# Editing an antibody against leucine-responsive regulatory protein

A lysine stands out on the target, leucine-responsive regulatory protein: in the starting model, the antibody Fv meets it with a salt bridge, a backbone hydrogen bond and nonpolar packing. Every structure and binding outcome here is a computational prediction, not a measurement.

Target sequence: MSIINVDRYDLALLTELQRDGHITNSALGQKVHLSTSQISRRVQRLEEAHVIERYTAVLDPAVVGLGVTAFTTVTLDRQGETRGELFEKLVETMPEVTECFSITGEADYILRIVAPDLAAFSEFMMTRLLRLPGVTNVKSNITLKKVKQSHELPLEHVMQPVKSHQRIKFSQ

Starting antibody: VH: EVQLVESGGGLVQPGGSLRLSCAASGFTISLYNMSWVRQAPGKGLEWVSLIRKVEATTYYADSVKGRFTISRDNSKNTLYLQMNSLRAEDTAVYYCARELGKYYKLALAVWGQGTLVTVSS VL: DIQMTQSPSSLSASVGDRVTITCQASQDILSFLNWYQQKPGKAPKLLIYDASTLETGVPSRFSGSGSGTDFTFTISSLQPEDIATYYCQQGILFPETFGQGTKVEIK

Predicted complex (target, then binder):
Amino acid sequence: MSIINVDRYDLALLTELQRDGHITNSALGQKVHLSTSQISRRVQRLEEAHVIERYTAVLDPAVVGLGVTAFTTVTLDRQGETRGELFEKLVETMPEVTECFSITGEADYILRIVAPDLAAFSEFMMTRLLRLPGVTNVKSNITLKKVKQSHELPLEHVMQPVKSHQRIKFSQ
Amino acid sequence: EVQLVESGGGLVQPGGSLRLSCAASGFTISLYNMSWVRQAPGKGLEWVSLIRKVEATTYYADSVKGRFTISRDNSKNTLYLQMNSLRAEDTAVYYCARELGKYYKLALAVWGQGTLVTVSS
Amino acid sequence: DIQMTQSPSSLSASVGDRVTITCQASQDILSFLNWYQQKPGKAPKLLIYDASTLETGVPSRFSGSGSGTDFTFTISSLQPEDIATYYCQQGILFPETFGQGTKVEIK
């Protein structure tokens, strides 16, 4: 995996793009103090290097009628070394699961699940998630209030000396 | 219309390199698992490589591991297969295909037309 | 790796005949078995996924059944346009291996 060099201008444009993915190259150039052609070249380079993965819209769950968000931990049985691979493949097919992470501790995975209401959530749990091969324990916590949710990643640490496992290198 | 179009096949000598491209249209490539599948002349289908939607995790058949690299460019909506250290047994039509449907659909539902790679001296 | 074995390797039948192809997995793949049709010079086409679910637009004369290690693909009434090679594929684990194929011809 190759290291990509980024400078102060690259970090500034990444910060602005995370806040407004619809920003024009002209407007971005004015904010970052680069020409439109420089912005285009730098953004393309960051996209090709997969620093920028993709652009997407962020929707308001309340407006689209998704009234339930739950964080569900799942424990799989210890039978067979490929049980986790199958679980992961099947979870990817489930649009109700918006995030899934392998975690440390007692459970094996934590999932973020959305549904229109509790009835729909219960049906999804009973007909989809609990029927997955190897599931032995499931614990759901339904969220009451969204206190914070940020889509912007902080970038200040990138200006520090490179550590051996980092893929980005800062150069002034 | 959902479509995949492969390109970059051709004649190459053993030990050579070649890069295949698969241009996707009608859908966003980063939202799916994408595969390369090959078919030697007169033979059956052989799964070659896959890149996952999630974290772009890659998988390879043992026969190509260490020699082939799958990648994607989301800005161009294109899948790639870099083939190095090519051997005669790599001669095949190479297809790209899209996987990942809803609710247990783990099948290759969309295929390109294929591009021929011939490895001979 | 999971080995997929199809039987027979080829067959000939008359228009209107019932055609059956079997696929056996070297280990339990639950229901994660797909069937593809490939006509000469063309890319494969998905017919059936999850052992028995027809892909959109696939004629109802095609069907699939089975679970675990033994699977069956059936054409209830063979048509001239069904001349092709048919492949099974397991989707449970990477690498998602294919059977060797079954060539279907008209007598």
């Amino acid at each position: 995996m190759s290291i990509i060099n980024v400078d102060r201008y690259d970090l500034a444009l990444l910060t602005e793009l995370q806040r407004d993915g619809h920003i024009t190259n002209s407007a971005l150039g004015q904010k970052v103090h680069l020409s439109t052609s420089q912005i285009s070249r730098r953004v393309q380079r960051l996209e090709e290097a997969h620093v920028i993965e993709r652009y997407t819209a962020v929707l308001d769950p309340a407006v689209v009628g998704l009234g339930v968000t739950a964080f569900t931990t799942v424990t799989l049985d210890r039978q067979g070394e490929t049980r986790g691979e199958l679980f992961e493949k099947l979870v990817e097919t489930m649009p109700e699961v918006t995030e899934c992470f392998s975690i440390t501790g007692e459970a094996d995975y934590i999932l973020r699940i959305v549904a229109p209401d509790l009835a729909a959530f219960s049906e999804f749990m009973m007909t989809r998630l609990l029927r997955l091969p190897g599931v032995t324990n499931v614990k759901s916590n339904i969220t009451l209030k969204k206190v914070k949710q940020s889509h912007e990643l902080p970038l200040e640490h990138v200006m520090q000396p490179v550590k051996s496992h980092q893929r980005i290198k800062f150069s002034q | 219309e959902v479509q995949l179009v492969e390109s970059g096949g051709g004649l190459v000598q053993p030990g050579g390199s070649l890069r295949l491209s698969c241009a996707a249209s009608g859908f966003t490539i980063s939202l799916y698992n994408m595969s390369w599948v090959r078919q030697a002349p007169g033979k059956g289908l052989e799964w070659v490589s896959l890149i996952r939607k999630v974290e772009a995790t890659t998988y390879y058949a043992d026969s190509v591991k260490g020699r082939f690299t799958i990648s994607r460019d989301n800005s161009k909506n294109t899948l790639y297969l870099q083939m190095n250290s090519l051997r005669a047994e790599d001669t095949a039509v190479y297809y790209c295909a899209r996987e990942l449907g809803k609710y247990y659909k783990l099948a290759l539902a969309v295929w390109g037309q294929g591009t021929l790679v011939t490895v001979s001296s | 790796d999971i080995q997929m074995t199809q039987s027979p390797s080829s067959l000939s039948a008359s228009v209107g005949d019932r055609v059956t192809i079997t696929c056996q997995a070297s280990q339990d793949i639950l229901s994660f078995l797909n069937w593809y049709q490939q006509k000469p010079g063309k890319a494969p086409k998905l017919l059936i996924y999850d052992a028995s679910t027809l892909e959109t637009g696939v004629p109802s004369r095609f069907s699939g059944s089975g679970s675990g290690t033994d699977f069956t693909f059936t054409i209830s009434s063979l048509q001239p346009e069904d001349i092709a090679t048919y492949y099974c594929q397991q989707g449970i684990l990477f690498p998602e291996t294919f059977g060797q194929g079954t060539k279907v011809e008209i007598k």

HC and LC denote the antibody's heavy and light chains, numbered sequentially rather than by an antibody scheme. Each variant is built on, and compared with, the current lead, initially the starting antibody.

At the outset, LC E96 pairs with that lysine, target K89, and HC R52 pairs with target E88 and E92. HC Y103, Y104 and L106 cover a patch around target L90 and M94, while LC F32 and I92 rest on target L86.

## Variant 1: LC L to I at position 30

What does moving a side-chain branch do in CDR-L1?

Result: The variant ranks about the same, so the current lead stays. Isoleucine packs against target P133 as leucine does, suggesting that either shape suits this nonpolar contact. Elsewhere, HC D73 picks up a contact with target H50.

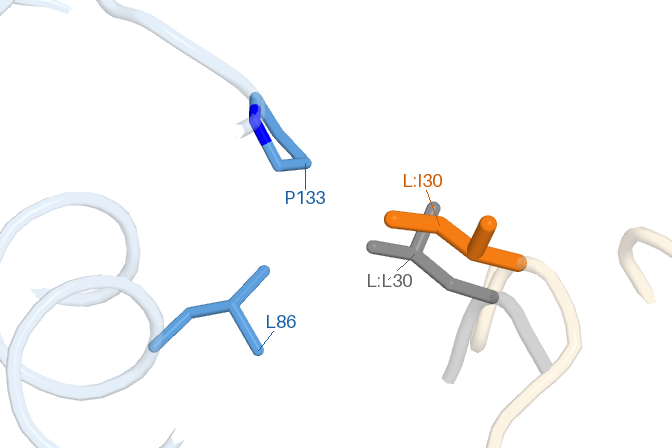
LC L to I at position 30 near target L86 and P133, with the old side chain gray, the new one orange and target residues blue. Here and below, any dashes link polar atoms that lie close in one sampled model; the text counts only contacts that most of the models share.

## Variant 2: LC L to I at position 30, G to S at 91, I to V at 92 and P to T at 95

How does the same edit fare alongside three in CDR-L3?

Result: This variant ranks better and becomes the current lead, carrying all four edits forward. LC I30 keeps the contact with target P133, and LC S91 keeps glycine's backbone hydrogen bond to target K89. LC V92 only grazes target E85, L86 and K89, where isoleucine packed on L86. Position 95 has no lasting contact before or after.

LC L93 gains a backbone hydrogen bond to target K89, while HC L100 loses touch with target T93. The light-chain loop may sit more favorably, but this comparison cannot credit any single edit.

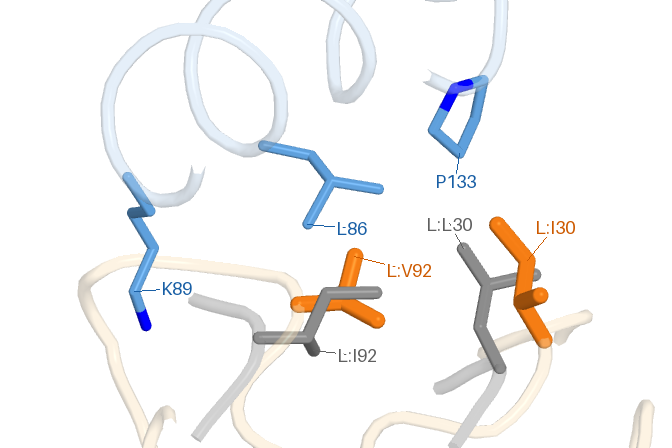
LC I to V at position 92 and L to I at position 30, with target L86, K89 and P133.

## Variant 3: HC Y to E at position 104

What happens when an acid replaces this CDR-H3 ring?

Result: The edit is predicted to destabilize the complex greatly, and it is dropped. HC Y104 packs against target L90, M94 and L132, makes a backbone hydrogen bond to T93 and bonds to the backbone of R128. With glutamate, no reliable pose emerges. A charge is probably a poor substitute for a ring among these nonpolar side chains.

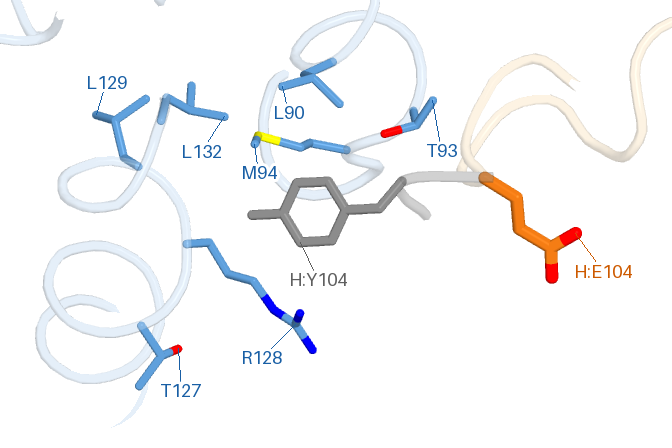
HC Y to E at position 104, overlaid on the earlier pose with target L90, M94, R128 and L132.

## Variant 4: HC K to Y at position 53

How does an aromatic side chain do in CDR-H2?

Result: It scores far below the current lead and is not kept. HC K53 lies against target E92 and hydrogen-bonds to its backbone, whereas the tyrosine variant cannot be placed with confidence. A flexible, positive side chain plausibly suits this acidic spot more than a neutral ring does.

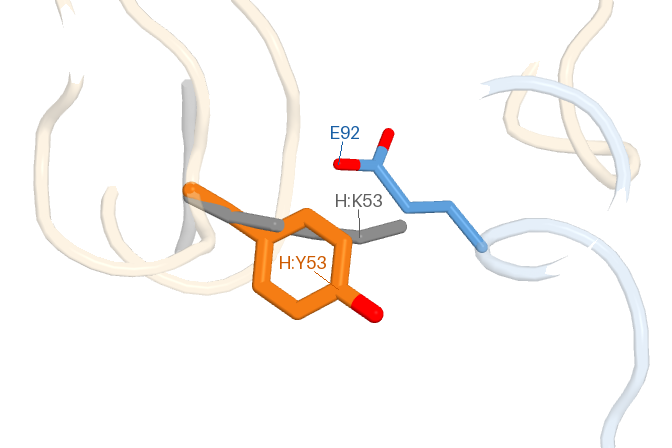
HC K to Y at position 53, overlaid on the earlier pose beside target E92.

## Variant 5: HC L to G at position 100, L to P at 106 and A to P at 107; LC V to I at 92

What follows from glycine and prolines in CDR-H3, with isoleucine back in CDR-L3?

Result: The combination ranks far lower and is set aside. In the current lead, HC L106 packs on target K89 and L90, LC V92 touches the target lightly, and HC L100 and A107 make no steady contact. The variant has no dependable pose. Adjacent prolines restrict a backbone and could distort the loop, though the four edits cannot be separated.

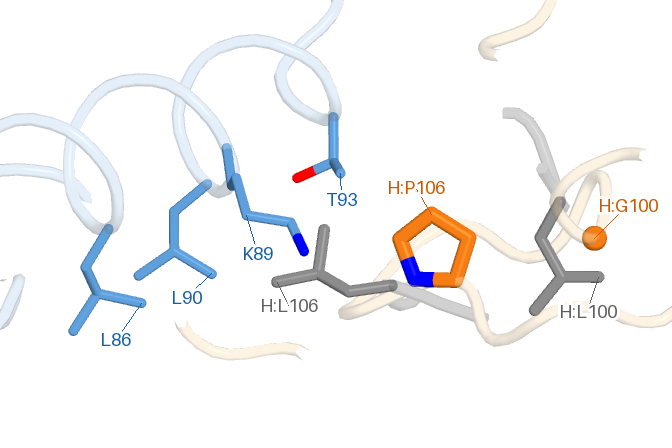
HC L to P at position 106 and L to G at position 100, with target L86, K89, L90 and T93.

## Variant 6: HC Y to R at position 104

What about a positive charge in place of the tyrosine?

Result: Arginine is predicted to diminish binding sharply, so tyrosine stays. No trustworthy pose remains to replace the ring's packing on target L90, M94 and L132. Since both charges fare badly, the likely requirement is a broad, uncharged surface.

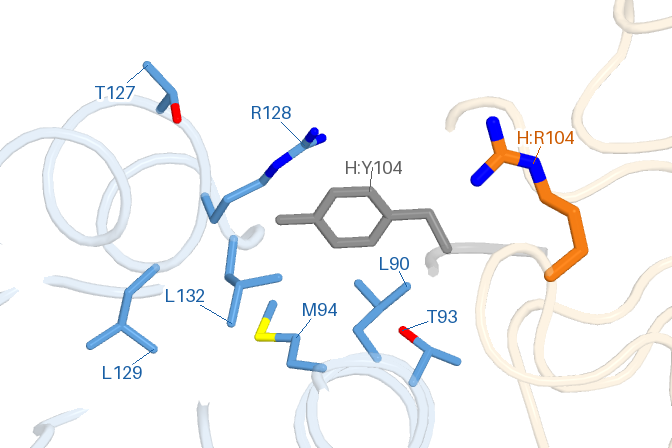
HC Y to R at position 104, overlaid on the earlier pose with target L90, M94, R128 and L132.

## Variant 7: HC L to G at position 106

What does removing this CDR-H3 side chain do?

Result: The variant ranks worse, and the current lead is unchanged. Leucine packs on target K89 and L90, but glycine merely brushes K89. The pose shifts, and HC Y103 loses its contacts with target E96 and its packing on R128. New contacts, from HC N74 to target H50, HC S75 to target E48 and LC F94 to target E92, apparently do not compensate. Leucine may help seat the whole loop.

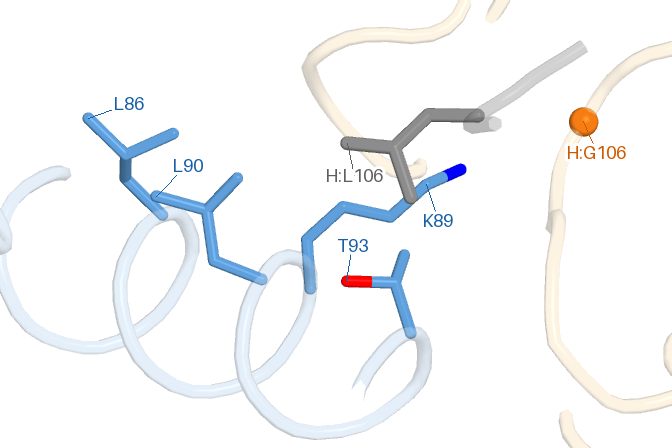
HC L to G at position 106, with target L86, K89, L90 and T93.

## Variant 8: HC K to Q at position 102, Y to N at 103 and L to Y at 106; LC E to V at 96

How do three CDR-H3 edits combine with a neutral residue in CDR-L3?

Result: Together they score far below the current lead and are discarded. Beforehand, HC K102 grazes target T93, and HC Y103 packs on target M94, P95, E96 and R128, hydrogen-bonding to T93, E96 and R128. HC L106 rests on target K89 and L90, and LC E96 forms the salt bridge to K89. Afterward, the pose is uncertain. Losing the ring at 103, losing the acid or crowding position 106 could each contribute.

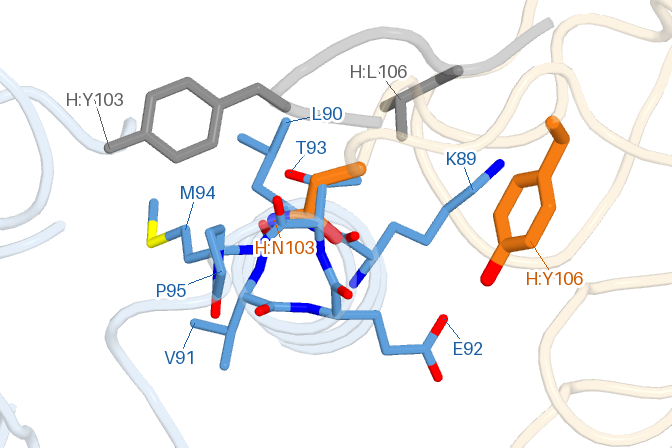
HC Y to N at position 103 and L to Y at position 106, overlaid on the earlier pose with target K89, L90, T93, M94 and P95.

## Variant 9: HC K to N at position 53

How does a short polar side chain compare with lysine?

Result: This edit ranks far worse and is not adopted. Lysine's packing and hydrogen bond at target E92 give way to an unresolved pose. Asparagine and tyrosine can both donate hydrogen bonds, so lysine's charge or flexible reach may be what matters.

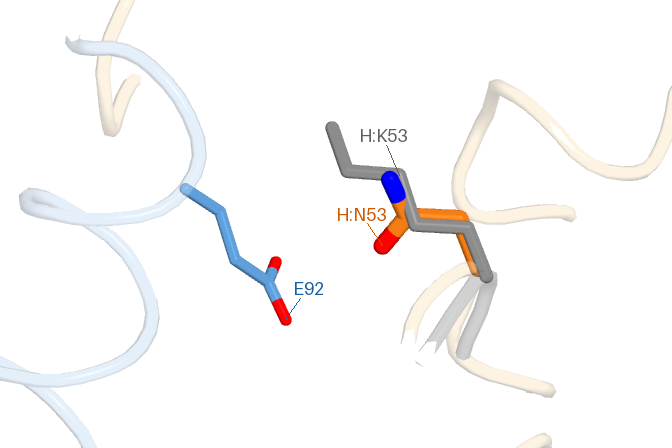
HC K to N at position 53, overlaid on the earlier pose beside target E92.

## Variant 10: LC S to G at position 91

What happens when this position returns to its starting residue?

Result: The reversal is predicted to destabilize the complex severely, so serine remains. LC S91 makes a backbone hydrogen bond to target K89, and the glycine variant has no convincing pose. Glycine makes that same bond in the starting antibody, so the contacts do not explain the drop. Serine may steady the loop in its edited form.

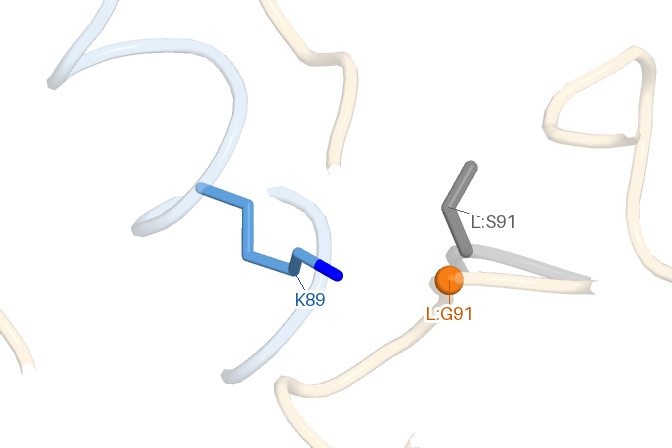
LC S to G at position 91, overlaid on the earlier pose beside target K89.

## Variant 11: LC S to Y at position 91

What does a large side chain do here?

Result: Tyrosine ranks far lower and is dropped. The model no longer settles on a pose that would show the backbone bond to target K89. The ring may crowd the loop, which, with the glycine result, suggests a preference for a small side chain over a large one or none.

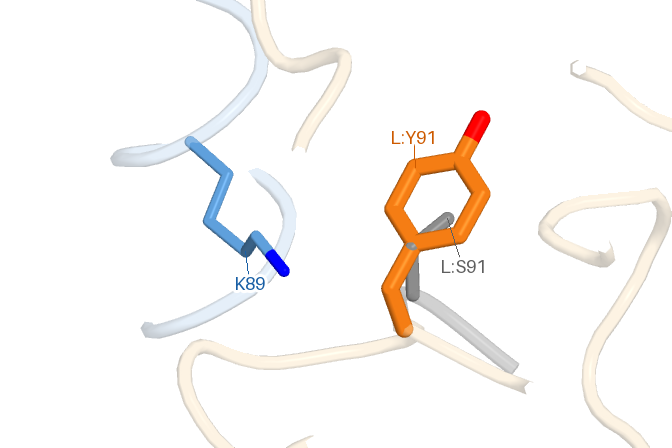
LC S to Y at position 91, overlaid on the earlier pose beside target K89.

## Variant 12: HC S to R at position 30

What comes of a long, charged side chain in CDR-H1?

Result: The edit is predicted to boost binding, and this variant becomes the current lead. Serine has no steady target contact, while arginine packs against target R54. That brings like charges close, which normally carries a cost. Arginines can stack their flat ends, however, and the added packing may outweigh the repulsion.

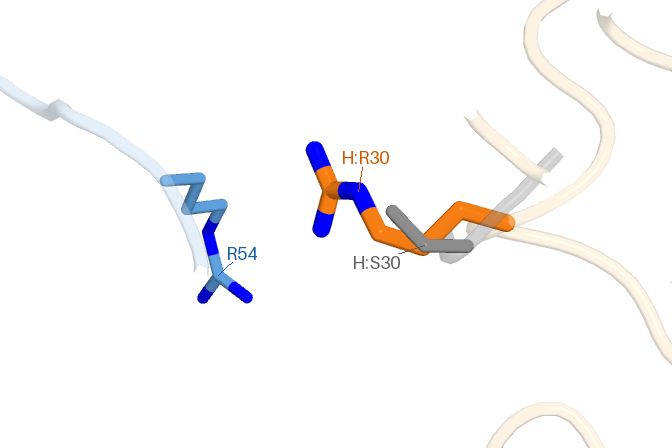
HC S to R at position 30, beside target R54.

## Variant 13: LC V to L at position 92

How does one extra carbon play out in CDR-L3?

Result: The variant scores far below the current lead, so valine stays. In the current lead, LC V92 packs on target L86. Leucine does too, and HC Y104 even gains packing on target R128, so the contacts leave the drop unexplained. Branching next to the backbone, shared by valine and the original isoleucine, might suit this loop.

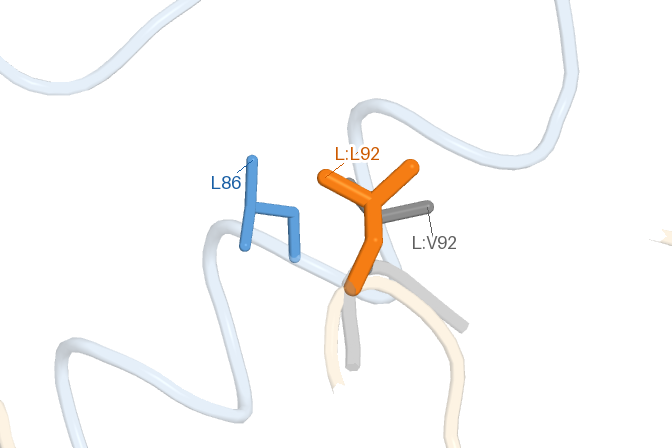
LC V to L at position 92, beside target L86.

## Variant 14: HC R to T at position 30

How does threonine compare with the new arginine?

Result: It ranks far worse, and arginine is retained. HC R30 packs on target R54, while the threonine variant yields no credible pose. Threonine is probably too short to make that contact, but serine lacks it too and supports a pose, so this is at most a partial explanation.

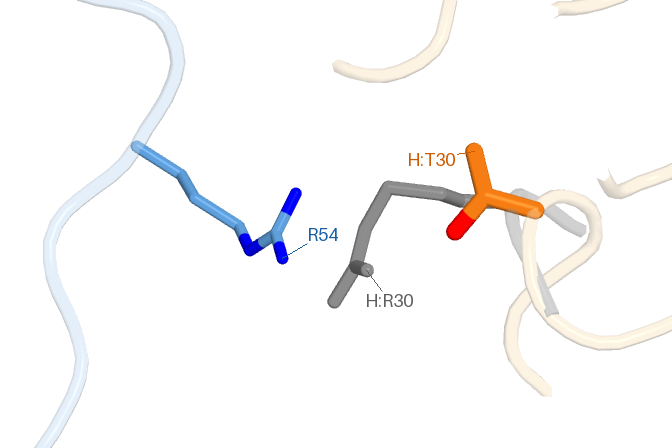
HC R to T at position 30, overlaid on the earlier pose beside target R54.

## Variant 15: LC V to D at position 92

What does an acid do at this position?

Result: Aspartate is predicted to diminish binding greatly and is not carried forward. Valine's packing on target L86 gives way to an uncertain pose. A negative charge is plausibly unwelcome against a leucine and near target E85, although variant 13 shows that being nonpolar is not enough.

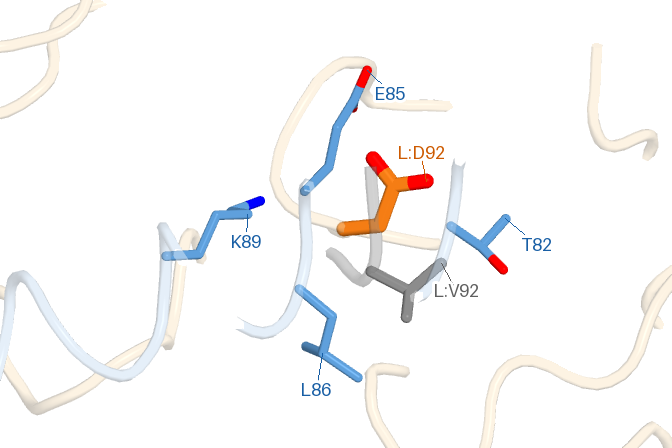
LC V to D at position 92, overlaid on the earlier pose with target T82, E85, L86 and K89.

## Variant 16: HC R to N at position 52, Y to E at 104 and L to N at 106; LC F to Y at 94

What is the effect of editing three loops at once?

Result: The set ranks far lower, leaving the current lead in place. In that lead, HC R52 forms salt bridges with target E88 and E92, HC Y104 and L106 cover the patch around target L90, and LC F94 packs on target E85 and K89, with a backbone hydrogen bond to E85. The variant has no reliable pose. Glutamate at 104 is costly alone in variant 3 and may suffice here, so the other edits cannot be judged individually.

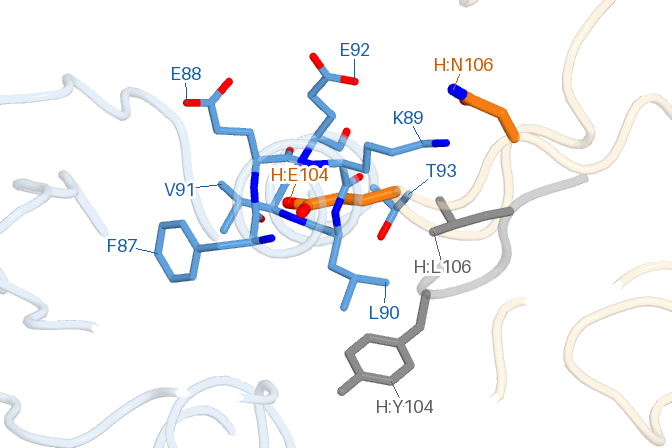
HC Y to E at position 104 and L to N at position 106, overlaid on the earlier pose with target E88, K89, L90, E92 and T93.

## The best design

Variant 12 is the best overall. It ranks far better than the starting antibody, and its interface is predicted with confidence. It carries HC S to R at position 30, plus LC L to I at 30, G to S at 91, I to V at 92 and P to T at 95.

Final sequence: VH: EVQLVESGGGLVQPGGSLRLSCAASGFTIRLYNMSWVRQAPGKGLEWVSLIRKVEATTYYADSVKGRFTISRDNSKNTLYLQMNSLRAEDTAVYYCARELGKYYKLALAVWGQGTLVTVSS VL: DIQMTQSPSSLSASVGDRVTITCQASQDIISFLNWYQQKPGKAPKLLIYDASTLETGVPSRFSGSGSGTDFTFTISSLQPEDIATYYCQQSVLFTETFGQGTKVEIK

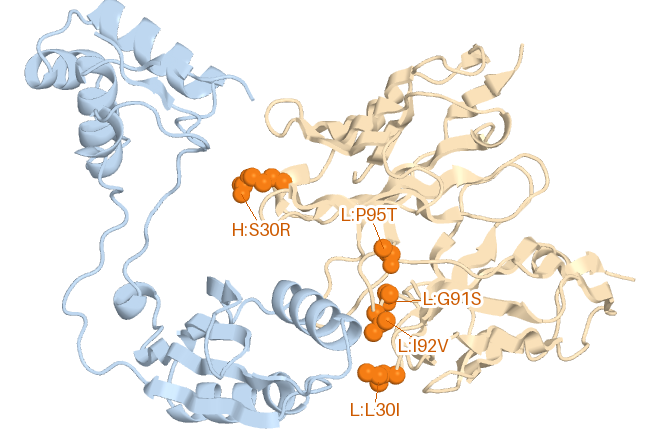
The whole final complex, with the target pale blue, the antibody pale orange and side chains that differ from the start as orange spheres.

## What this target wants from a binder

The predictions favor uncharged bulk over target L90, M94 and L132, supplied by tyrosine at HC 104 and leucine at HC 106. HC Y103 extends that coverage to target P95 and R128, though it is never edited alone.

Around target K89, they favor a small serine at LC 91, in a loop that also offers backbone hydrogen bonds and the acid LC E96. Nearby, valine at LC 92 suits target L86, and either leucine or isoleucine at LC 30 suits target P133.

Target E88 and E92 appear to prefer long, positive partners: HC R52 supplies the salt bridges, and lysine at HC 53 outranks both alternatives tried. Arginine at HC 30 is favored against target R54 despite the shared charge.

The predictions argue against a charge at HC 104, glycine at HC 106, tyrosine or asparagine at HC 53, and threonine at HC 30. In the edited CDR-L3, they disfavor glycine or tyrosine at LC 91 and leucine or aspartate at LC 92.